Variants of a minibinder against a bacterial DNA alkylation repair enzyme

The target was a bacterial DNA alkylation repair enzyme. Its site was mostly helical and rich in lysine and arginine, taking in the C-terminal end of the chain and an aromatic patch near the N-terminus.

Target sequence: MSSDKIILQLKYFTTEQRRQTNEWFFKTGKGEYSEFDQFMNVRMPQIRQVAKQYFKDIVYDEIDKLIHHPIHEIRHCGLIILVNKYQSGDEASVFKYYLKNINSVNNWDLVDTTTPHIMGDYIYHHQDQLPLLFEFSKSNDLWKKRIAIVATFVFIKQGEFKPTFKIAKTLLIDTHDLIHKATGWMLREVYKKDHQAMQLFLQENYKQLSRITLRYAIELMVENQRLLYLKGKF

Starting binder, 76 residues: MRFSEMTRKQLIFELVVFALDKNPDKADPDEIEKSTREELEKLSKKQLVKRLRRAHFEAFDPMPEDDYYKYPEEEQ

A model of the two together, with the target as the first chain:
């Protein structure tokens, strides 16, 4: 299966409305995190549709052309193909390939749609690899830090919160909004599983939490409890 | 739930959440809530919806699992 055929299929789904949304949502301005990313304006359902159609027949040499492409949606499709291959049974080979090419996972939606399914799932079932997430959480690379905390989602779903809490604590000193948001998101997922465990984490670390992380983490609490945390009166 | 389907009470609460976000260490949070509610009580529900859409849109990443980025409603 040629990557050129996949790229042509994606071009068929290009829309003008998506272009304006992408320019706004992905912060492509000067100095912003997506300044140098390029978009062809394809919506996520179409990316998933193309990936699902071709994932069985494409080899890694052709996937290389997709995930190293300058256009965001082409890389995204290549990464979703890896998710489909992983879920079809190619777990170890896809994990190794994903890790080797981690620098292609270089925007927040690329992380969020692929990392739990590949990185998180594999490491949960091969926990001798867990130190990779701790290493990523200490990186200067924004996307490796986001990968580290988002990968813990699989542990949370299984009721294991220690990896999330360790990485969240490491990331408390980070200054980037996308790390604050991802950390808060994972803490909110912990709350869904265990209200007490998450609230203890907030209380023990309250002075170091960013306001964004706090707001995200408490979103599912009842109103008066959210006010107490926002005001620091817990 | 769509913001236009929220009650005035719900809309005001969510806007108070954002107000408590901005100045946590410089002012009494009880006074921030009080003054914010006093200001917001003067607004129509339509004005409250418009304010909340803007605050929410600027504050959150769209979740990729939610399928789509909708174009901002103030531009529709």
């Amino acid at each position: 299966m040629s990557s050129d055929k996949i790229i042509l299929q994606l071009k068929y789904f290009t829309t003008e409305q998506r272009r304006q949304t992408n320019e706004w949502f992905f912060k492509t301005g000067k100095g912003e995190y997506s300044e140098f990313d390029q978009f062809m304006n394809v919506r996520m359902p179409q990316i998933r549709q193309v990936a699902k159609q071709y994932f069985k027949d494409i080899v890694y040499d052709e996937i290389d052309k997709l995930i190293h492409h300058p256009i965001h949606e082409i890389r995204h499709c290549g990464l979703i193909i890896l998710v489909n291959k992983y879920q079809s049974g190619d777990e170890a080979s896809v994990f190794k390939y994903y890790l080797k090419n981690i620098n292609s996972v270089n925007n927040w939606d690329l992380v969020d749609t692929t990392t739990p399914h590949i990185m998180g799932d594999y490491i949960y079932h091969h926990q001798d690899q867990l130190p990779l997430l701790f290493e990523f959480s200490k990186s200067n690379d924004l996307w490796k830090k986001r990968i580290a905390i988002v990968a813990t989602f699989v542990f949370i779903k299984q009721g294991e919160f220690k990896p999330t809490f360790k990485i969240a604590k490491t990331l408390l000193i980070d200054t980037h909004d996308l790390i604050h948001k991802a950390t808060g998101w994972m803490l909110r997922e912990v709350y869904k599983k265990d209200h007490q465990a998450m609230q203890l984490f907030l209380q023990e670390n309250y002075k170091q939490l960013s306001r964004i992380t706090l707001r995200y983490a408490i979103e599912l609490m009842v109103e008066n409890q959210r006010l107490l945390y926002l005001k620091g009166k817990f | 739930m769509r913001f236009s389907e929220m009650t005035r009470k719900q809309l005001i609460f969510e806007l108070v959440v954002f107000a408590l976000d901005k100045n946590p260490d410089k002012a009494d949070p009880d006074e921030i809530e009080k003054s914010t509610r006093e200001e917001l009580e003067k607004l129509s529900k339509k004005q409250l919806v418009k304010r909340l859409r803007r605050a929410h849109f600027e504050a959150f990443d769209p979740m990729p699992e939610d399928d789509y980025y909708k174009y901002p409603e103030e531009e529709q």

Nothing here was measured, and all structures and binding effects were computed predictions.

In the starting model, the binder's first two helices lay against the target's C-terminal region, from Arg211 to Lys233. Its third helix and a long trailing loop reached other target residues, including Trp24, Phe25 and Lys181. Each variant was made from, and compared with, the best design so far, called the template.

The first swap, proline 29 to glutamine in the binder's second helix, was predicted to be harmful. Glutamine rested against target Lys231 as proline had, but the binder shifted, and the backbone hydrogen bond from its Leu20 to target Arg211 was lost. Proline's rigid ring may have helped position the helices.

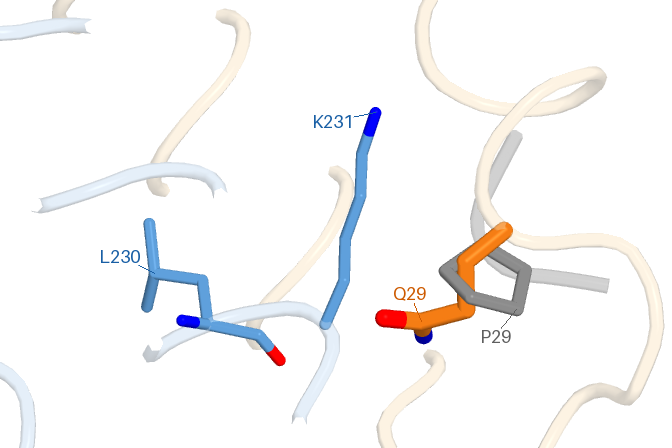
Binder proline 29 (gray) to glutamine (orange), with target Leu230 and Lys231 (blue). The close-ups each come from a single predicted structure, whose polar contacts are dashed; the discussion ignores those that don't recur across predictions.

Changing glutamate 33 to methionine, in the same helix, was predicted to be very harmful. The glutamate had lain against target Lys231 and formed a salt bridge with it. Methionine offered similar reach without the charge, a plausible cause, although the variant could not be placed reliably on the target.

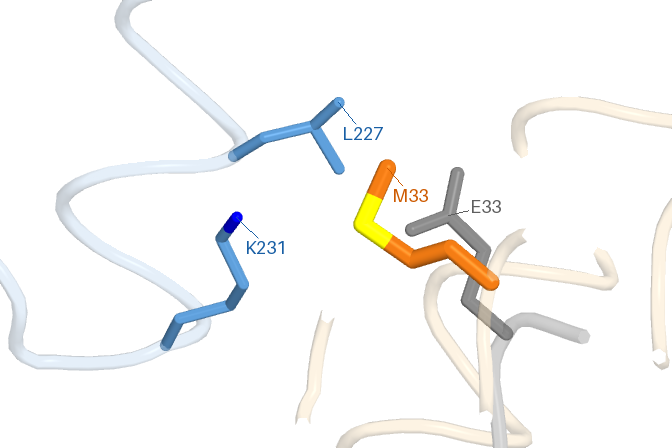
Binder glutamate 33 to methionine, with target Leu227 and Lys231.

A variant combining proline 24 to glutamate with aspartate 30 to glutamate was predicted to bind far more weakly. In the template, binder Pro24 touched target Arg211, while binder Asp30 paired with target Lys231 and Lys233. No trustworthy arrangement emerged for the variant, and the blame could not be assigned to either swap.

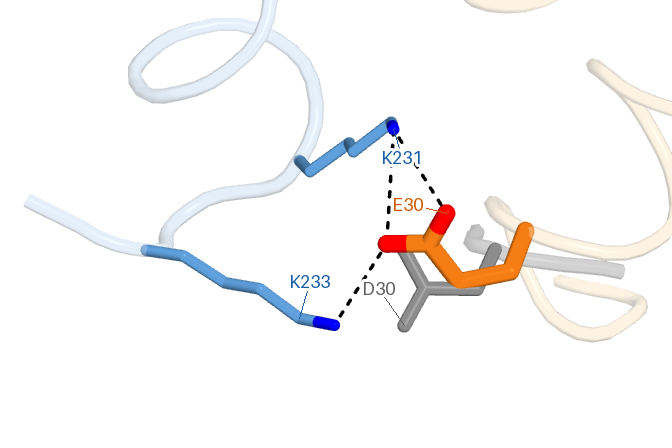
Binder aspartate 30 to glutamate, with target Lys231 and Lys233.

Aspartate 30 to leucine, made alone in the second helix, was predicted to do great harm. Leucine could not form the aspartate's salt bridges to target Lys231 and Lys233, and the binder's position became uncertain. These lysines probably favored an acidic partner.

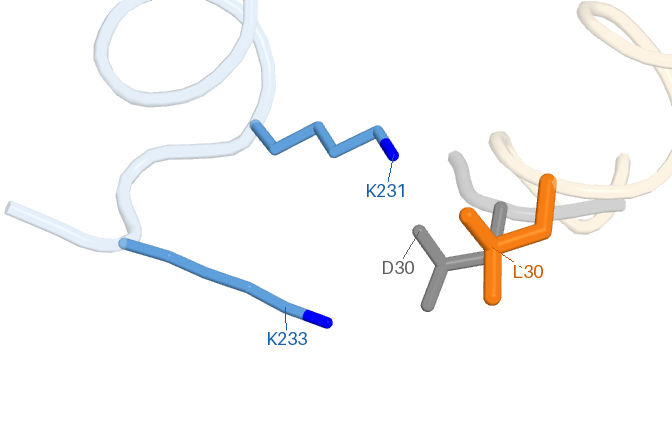
Binder aspartate 30 to leucine, with target Lys231 and Lys233.

In the binder's loop, proline 62 to glycine weakened predicted binding. The proline ring had sat against target Phe25 and Trp108, whereas glycine only grazed Phe25. The binder also moved, and its Leu20 lost the hydrogen bond to target Arg211. Less aromatic contact and a looser loop could each have contributed.

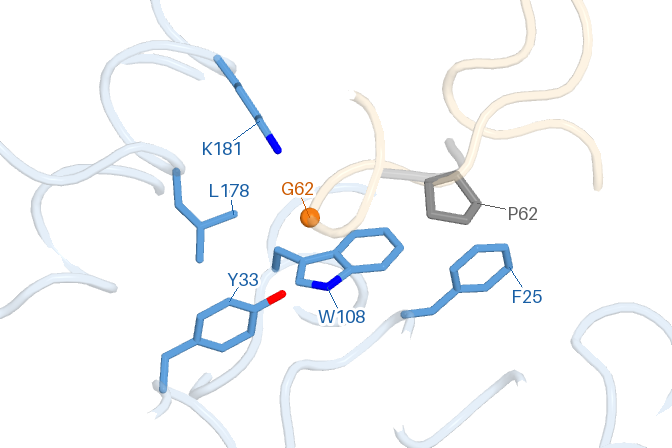
Binder proline 62 to glycine, with the old binder laid onto the new pose beside target Phe25, Tyr33, Trp108, Leu178 and Lys181.

Proline 24 to tyrosine, in the first helix, was predicted to be helpful. Tyrosine kept the contact with target Arg211 and also reached Lys231, its ring presumably suiting the long carbon stems of these residues. Binder Asp21 settled against target Arg215 and binder Asp61 gained a backbone hydrogen bond to target Tyr216, although the bond from binder Leu20 to Arg211 disappeared. This variant became the template.

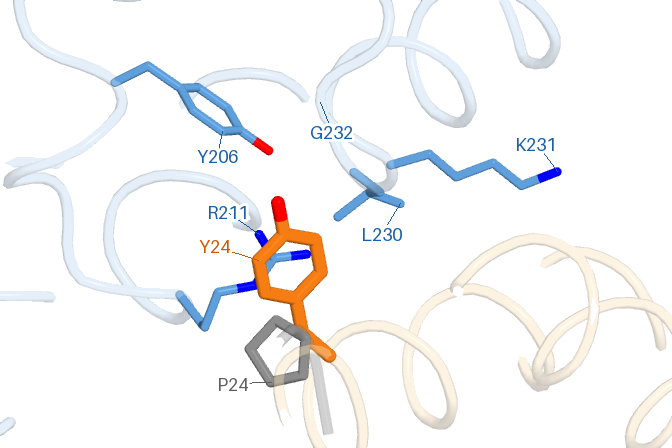
Binder proline 24 to tyrosine, with target Tyr206, Arg211, Leu230, Lys231 and Gly232.

With proline 29 changed to glutamate, the binder was predicted to bind more weakly. Glutamate touched target Lys231, as proline had, but formed no salt bridge. The binder shifted, gaining some contacts while losing others, including the salt bridge from its Asp61 to target Arg146. As with glutamine, the result suggested that proline's backbone shape mattered.

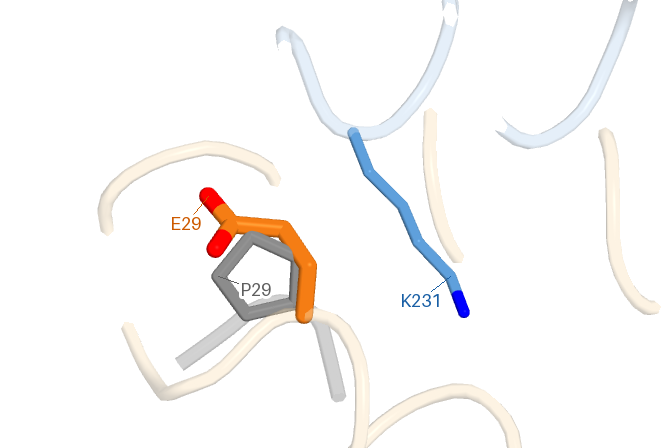
Binder proline 29 to glutamate, with target Lys231.

Phenylalanine 13 to valine, in the first helix, was predicted to be harmful. The ring had spanned target Glu223, Arg226 and Leu227, but the smaller valine reached only Glu223. The binder repositioned and traded several polar contacts, and a new salt bridge from its Arg37 to Glu223 apparently did not cover the losses.

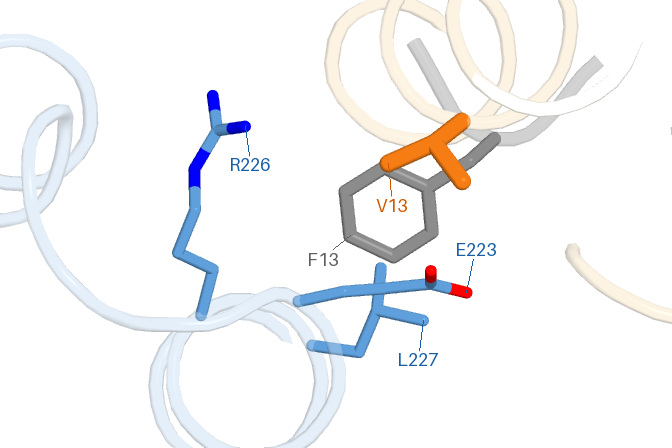
Binder phenylalanine 13 to valine, with target Glu223, Arg226 and Leu227.

The variant carrying phenylalanine 60 to glycine, in the loop, was predicted to bind more tightly. Phenylalanine had only brushed target Lys181 and Tyr216, and glycine hardly met Lys181, so the benefit was probably indirect, perhaps from a freer backbone. As the binder resettled, its Tyr24 reached target Leu230, its Glu33 reached target Leu227, and its Ala59 switched a backbone hydrogen bond from Tyr216 to Lys181. Gly60 joined Tyr24 in the template.

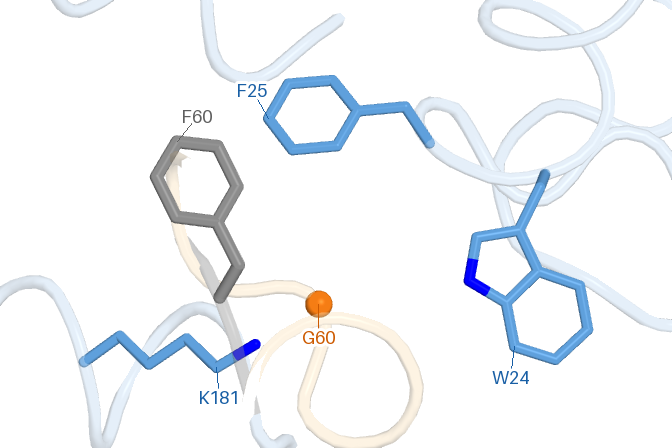
Binder phenylalanine 60 to glycine, with target Trp24, Phe25 and Lys181.

On this template, phenylalanine 13 to asparagine was predicted to be harmful. The small polar side chain retained target Glu223 but let go of Arg226 and Leu227. Binder Glu14 came close to the like charge of Glu223, and binder Tyr24 lost target Leu230 and Lys231, suggesting a disturbance along the helix.

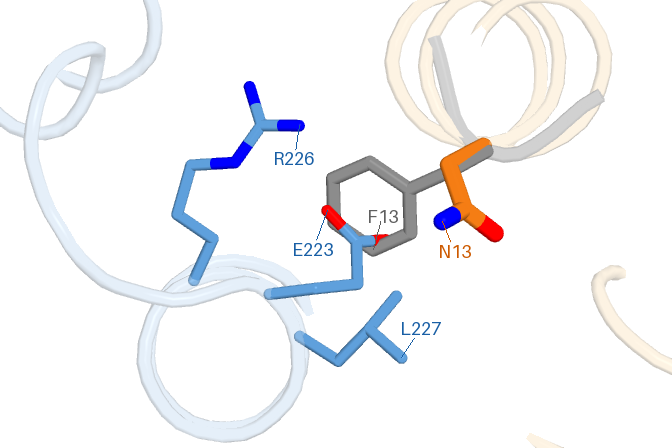
Binder phenylalanine 13 to asparagine, with target Glu223, Arg226 and Leu227.

Phenylalanine 13 to tyrosine gave a variant predicted to bind far more weakly. Tyrosine still covered target Glu223, Arg226 and Leu227, and added a hydrogen bond to the Glu223 backbone. Binder Glu33 slipped off Leu227, but the contacts did not explain so large a drop.

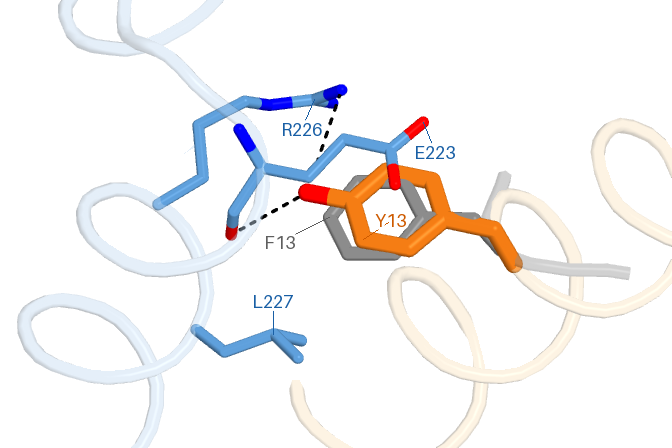
Binder phenylalanine 13 to tyrosine, with target Glu223, Arg226 and Leu227.

Swapping phenylalanine 13 to tryptophan was also predicted to be very harmful. The larger ring kept target Glu223 and Arg226 but missed Leu227. Binder Tyr24 and Asp61 lost their packing against target Leu230 and Tyr216, respectively. The extra bulk may have fitted this surface poorly.

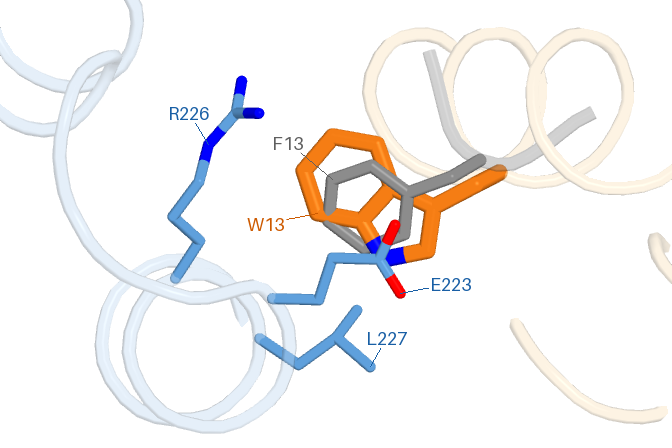
Binder phenylalanine 13 to tryptophan, with target Glu223, Arg226 and Leu227.

Tyrosine 24 to leucine was predicted to be harmless, with no clear gain. Leucine only skimmed target Arg211 and Leu230, where tyrosine had lain against these and Lys231. The earlier benefit of tyrosine may therefore have owed less to its ring than to replacing proline in a helix. The template kept Tyr24.

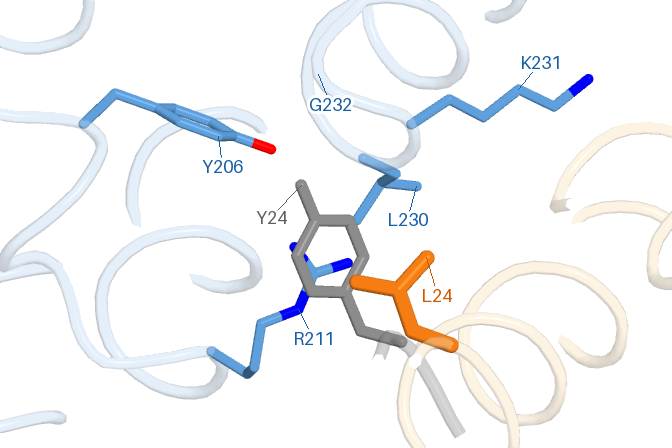
Binder tyrosine 24 to leucine, with target Tyr206, Arg211, Leu230, Lys231 and Gly232.

Together, aspartate 21 to glutamate and aspartate 66 to glutamate were predicted to be helpful. In the binder's first helix, the longer Glu21 preserved the contact with target Arg211 and the salt bridge to Arg215, while adding packing against Ile212 and Arg215. Binder Leu20 regained its hydrogen bond to Arg211. In the loop, Asp66 had grazed target Arg18 and Thr21, and Glu66 grazed only the latter. The contacts pointed toward position 21, but neither swap was tested alone. Both entered the template.

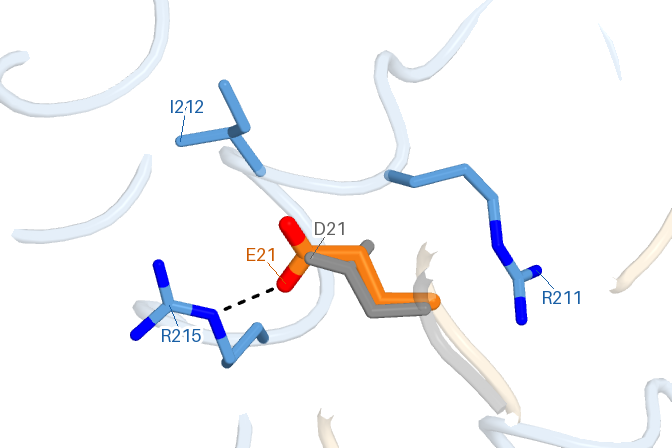
Binder aspartate 21 to glutamate, with target Arg211, Ile212 and Arg215.

Pairing phenylalanine 13 to valine with glutamate 21 to threonine left predicted binding about the same. Valine again reached only target Glu223, and threonine touched target Arg211 and Arg215 without the salt bridge. The binder shifted, and its Glu66 paired with target Arg18. That may have compensated, but the contacts did not settle why valine was tolerated here. The template was unchanged.

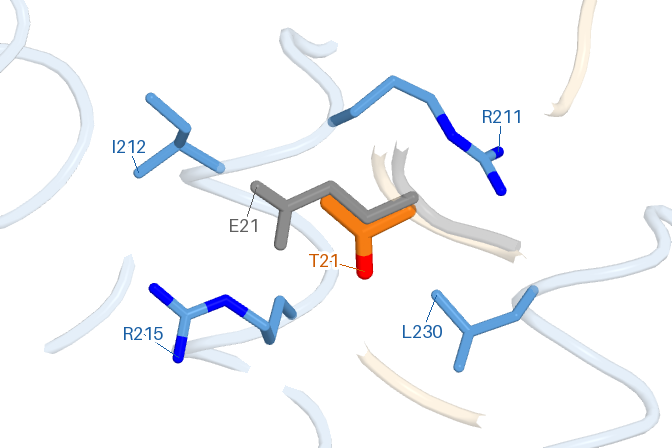
Binder glutamate 21 to threonine, with target Arg211, Ile212, Arg215 and Leu230.

The combination of phenylalanine 13 to lysine and glutamate 33 to proline was predicted to be very harmful. No dependable model of the complex resulted. Lysine would have put a positive charge where the ring had met target Arg226, while proline would have removed the salt bridge to target Lys231 and perhaps distorted the second helix. Their effects could not be separated.

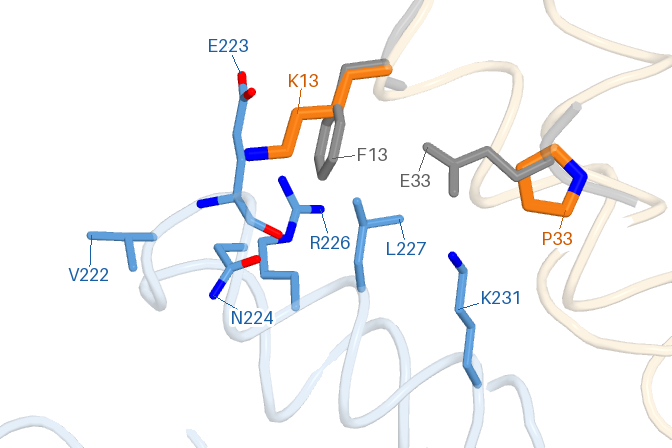
Binder phenylalanine 13 to lysine and glutamate 33 to proline, laid onto the earlier design's pose beside target Val222, Glu223, Asn224, Arg226, Leu227 and Lys231.

Phenylalanine 13 to asparagine, now on the template containing Glu21 and Glu66, was again predicted to weaken binding. Contact with target Arg226 and Leu227 vanished as before, the binder moved, and its Glu14 approached target Glu223, probably an unfavorable meeting of charges.

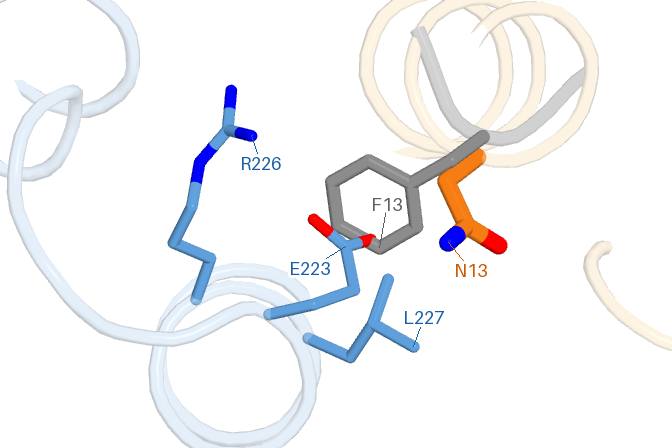
Binder phenylalanine 13 to asparagine, with target Glu223, Arg226 and Leu227.

The best design carried proline 24 to tyrosine, phenylalanine 60 to glycine, and aspartates 21 and 66 to glutamate. It was predicted to bind far more tightly than the start, and its interface was modelled with confidence.

Final binder: MRFSEMTRKQLIFELVVFALEKNYDKADPDEIEKSTREELEKLSKKQLVKRLRRAHFEAGDPMPEEDYYKYPEEEQ

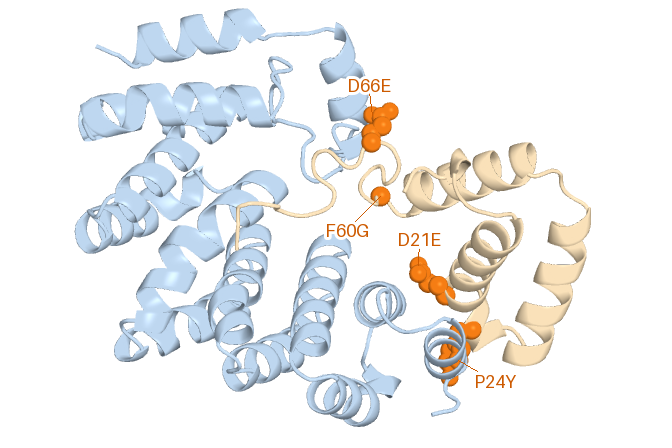
The whole final complex, with the target pale blue, the binder pale orange and the side chains that differ from the start as orange spheres.

Overall, the predictions favored a binder that met the target's basic C-terminal region with acids while packing against the nonpolar surface between the charges. In the first helix, that meant phenylalanine at 13 across target Glu223, Arg226 and Leu227, and tyrosine or leucine at 24. Glutamate at 21 suited target Arg215, though its benefit was seen only alongside binder Glu66. Binder Glu14, Val17, Phe18 and Leu20 also lined this face but were never varied. In the second helix, the predictions favored Pro29, with acidic Asp30 and Glu33 facing the target's lysines. The loop did better with glycine at 60, next to binder Asp61, which in the final model formed salt bridges with target Lys181 and Arg215.

The predictions argued against hydrophobic replacements for the acids at 30 and 33, and against giving up Pro29 or, at least in the starting design, Pro62. They also disfavored every lone swap tried at position 13, where tyrosine and tryptophan, despite their resemblance to phenylalanine, did the most harm.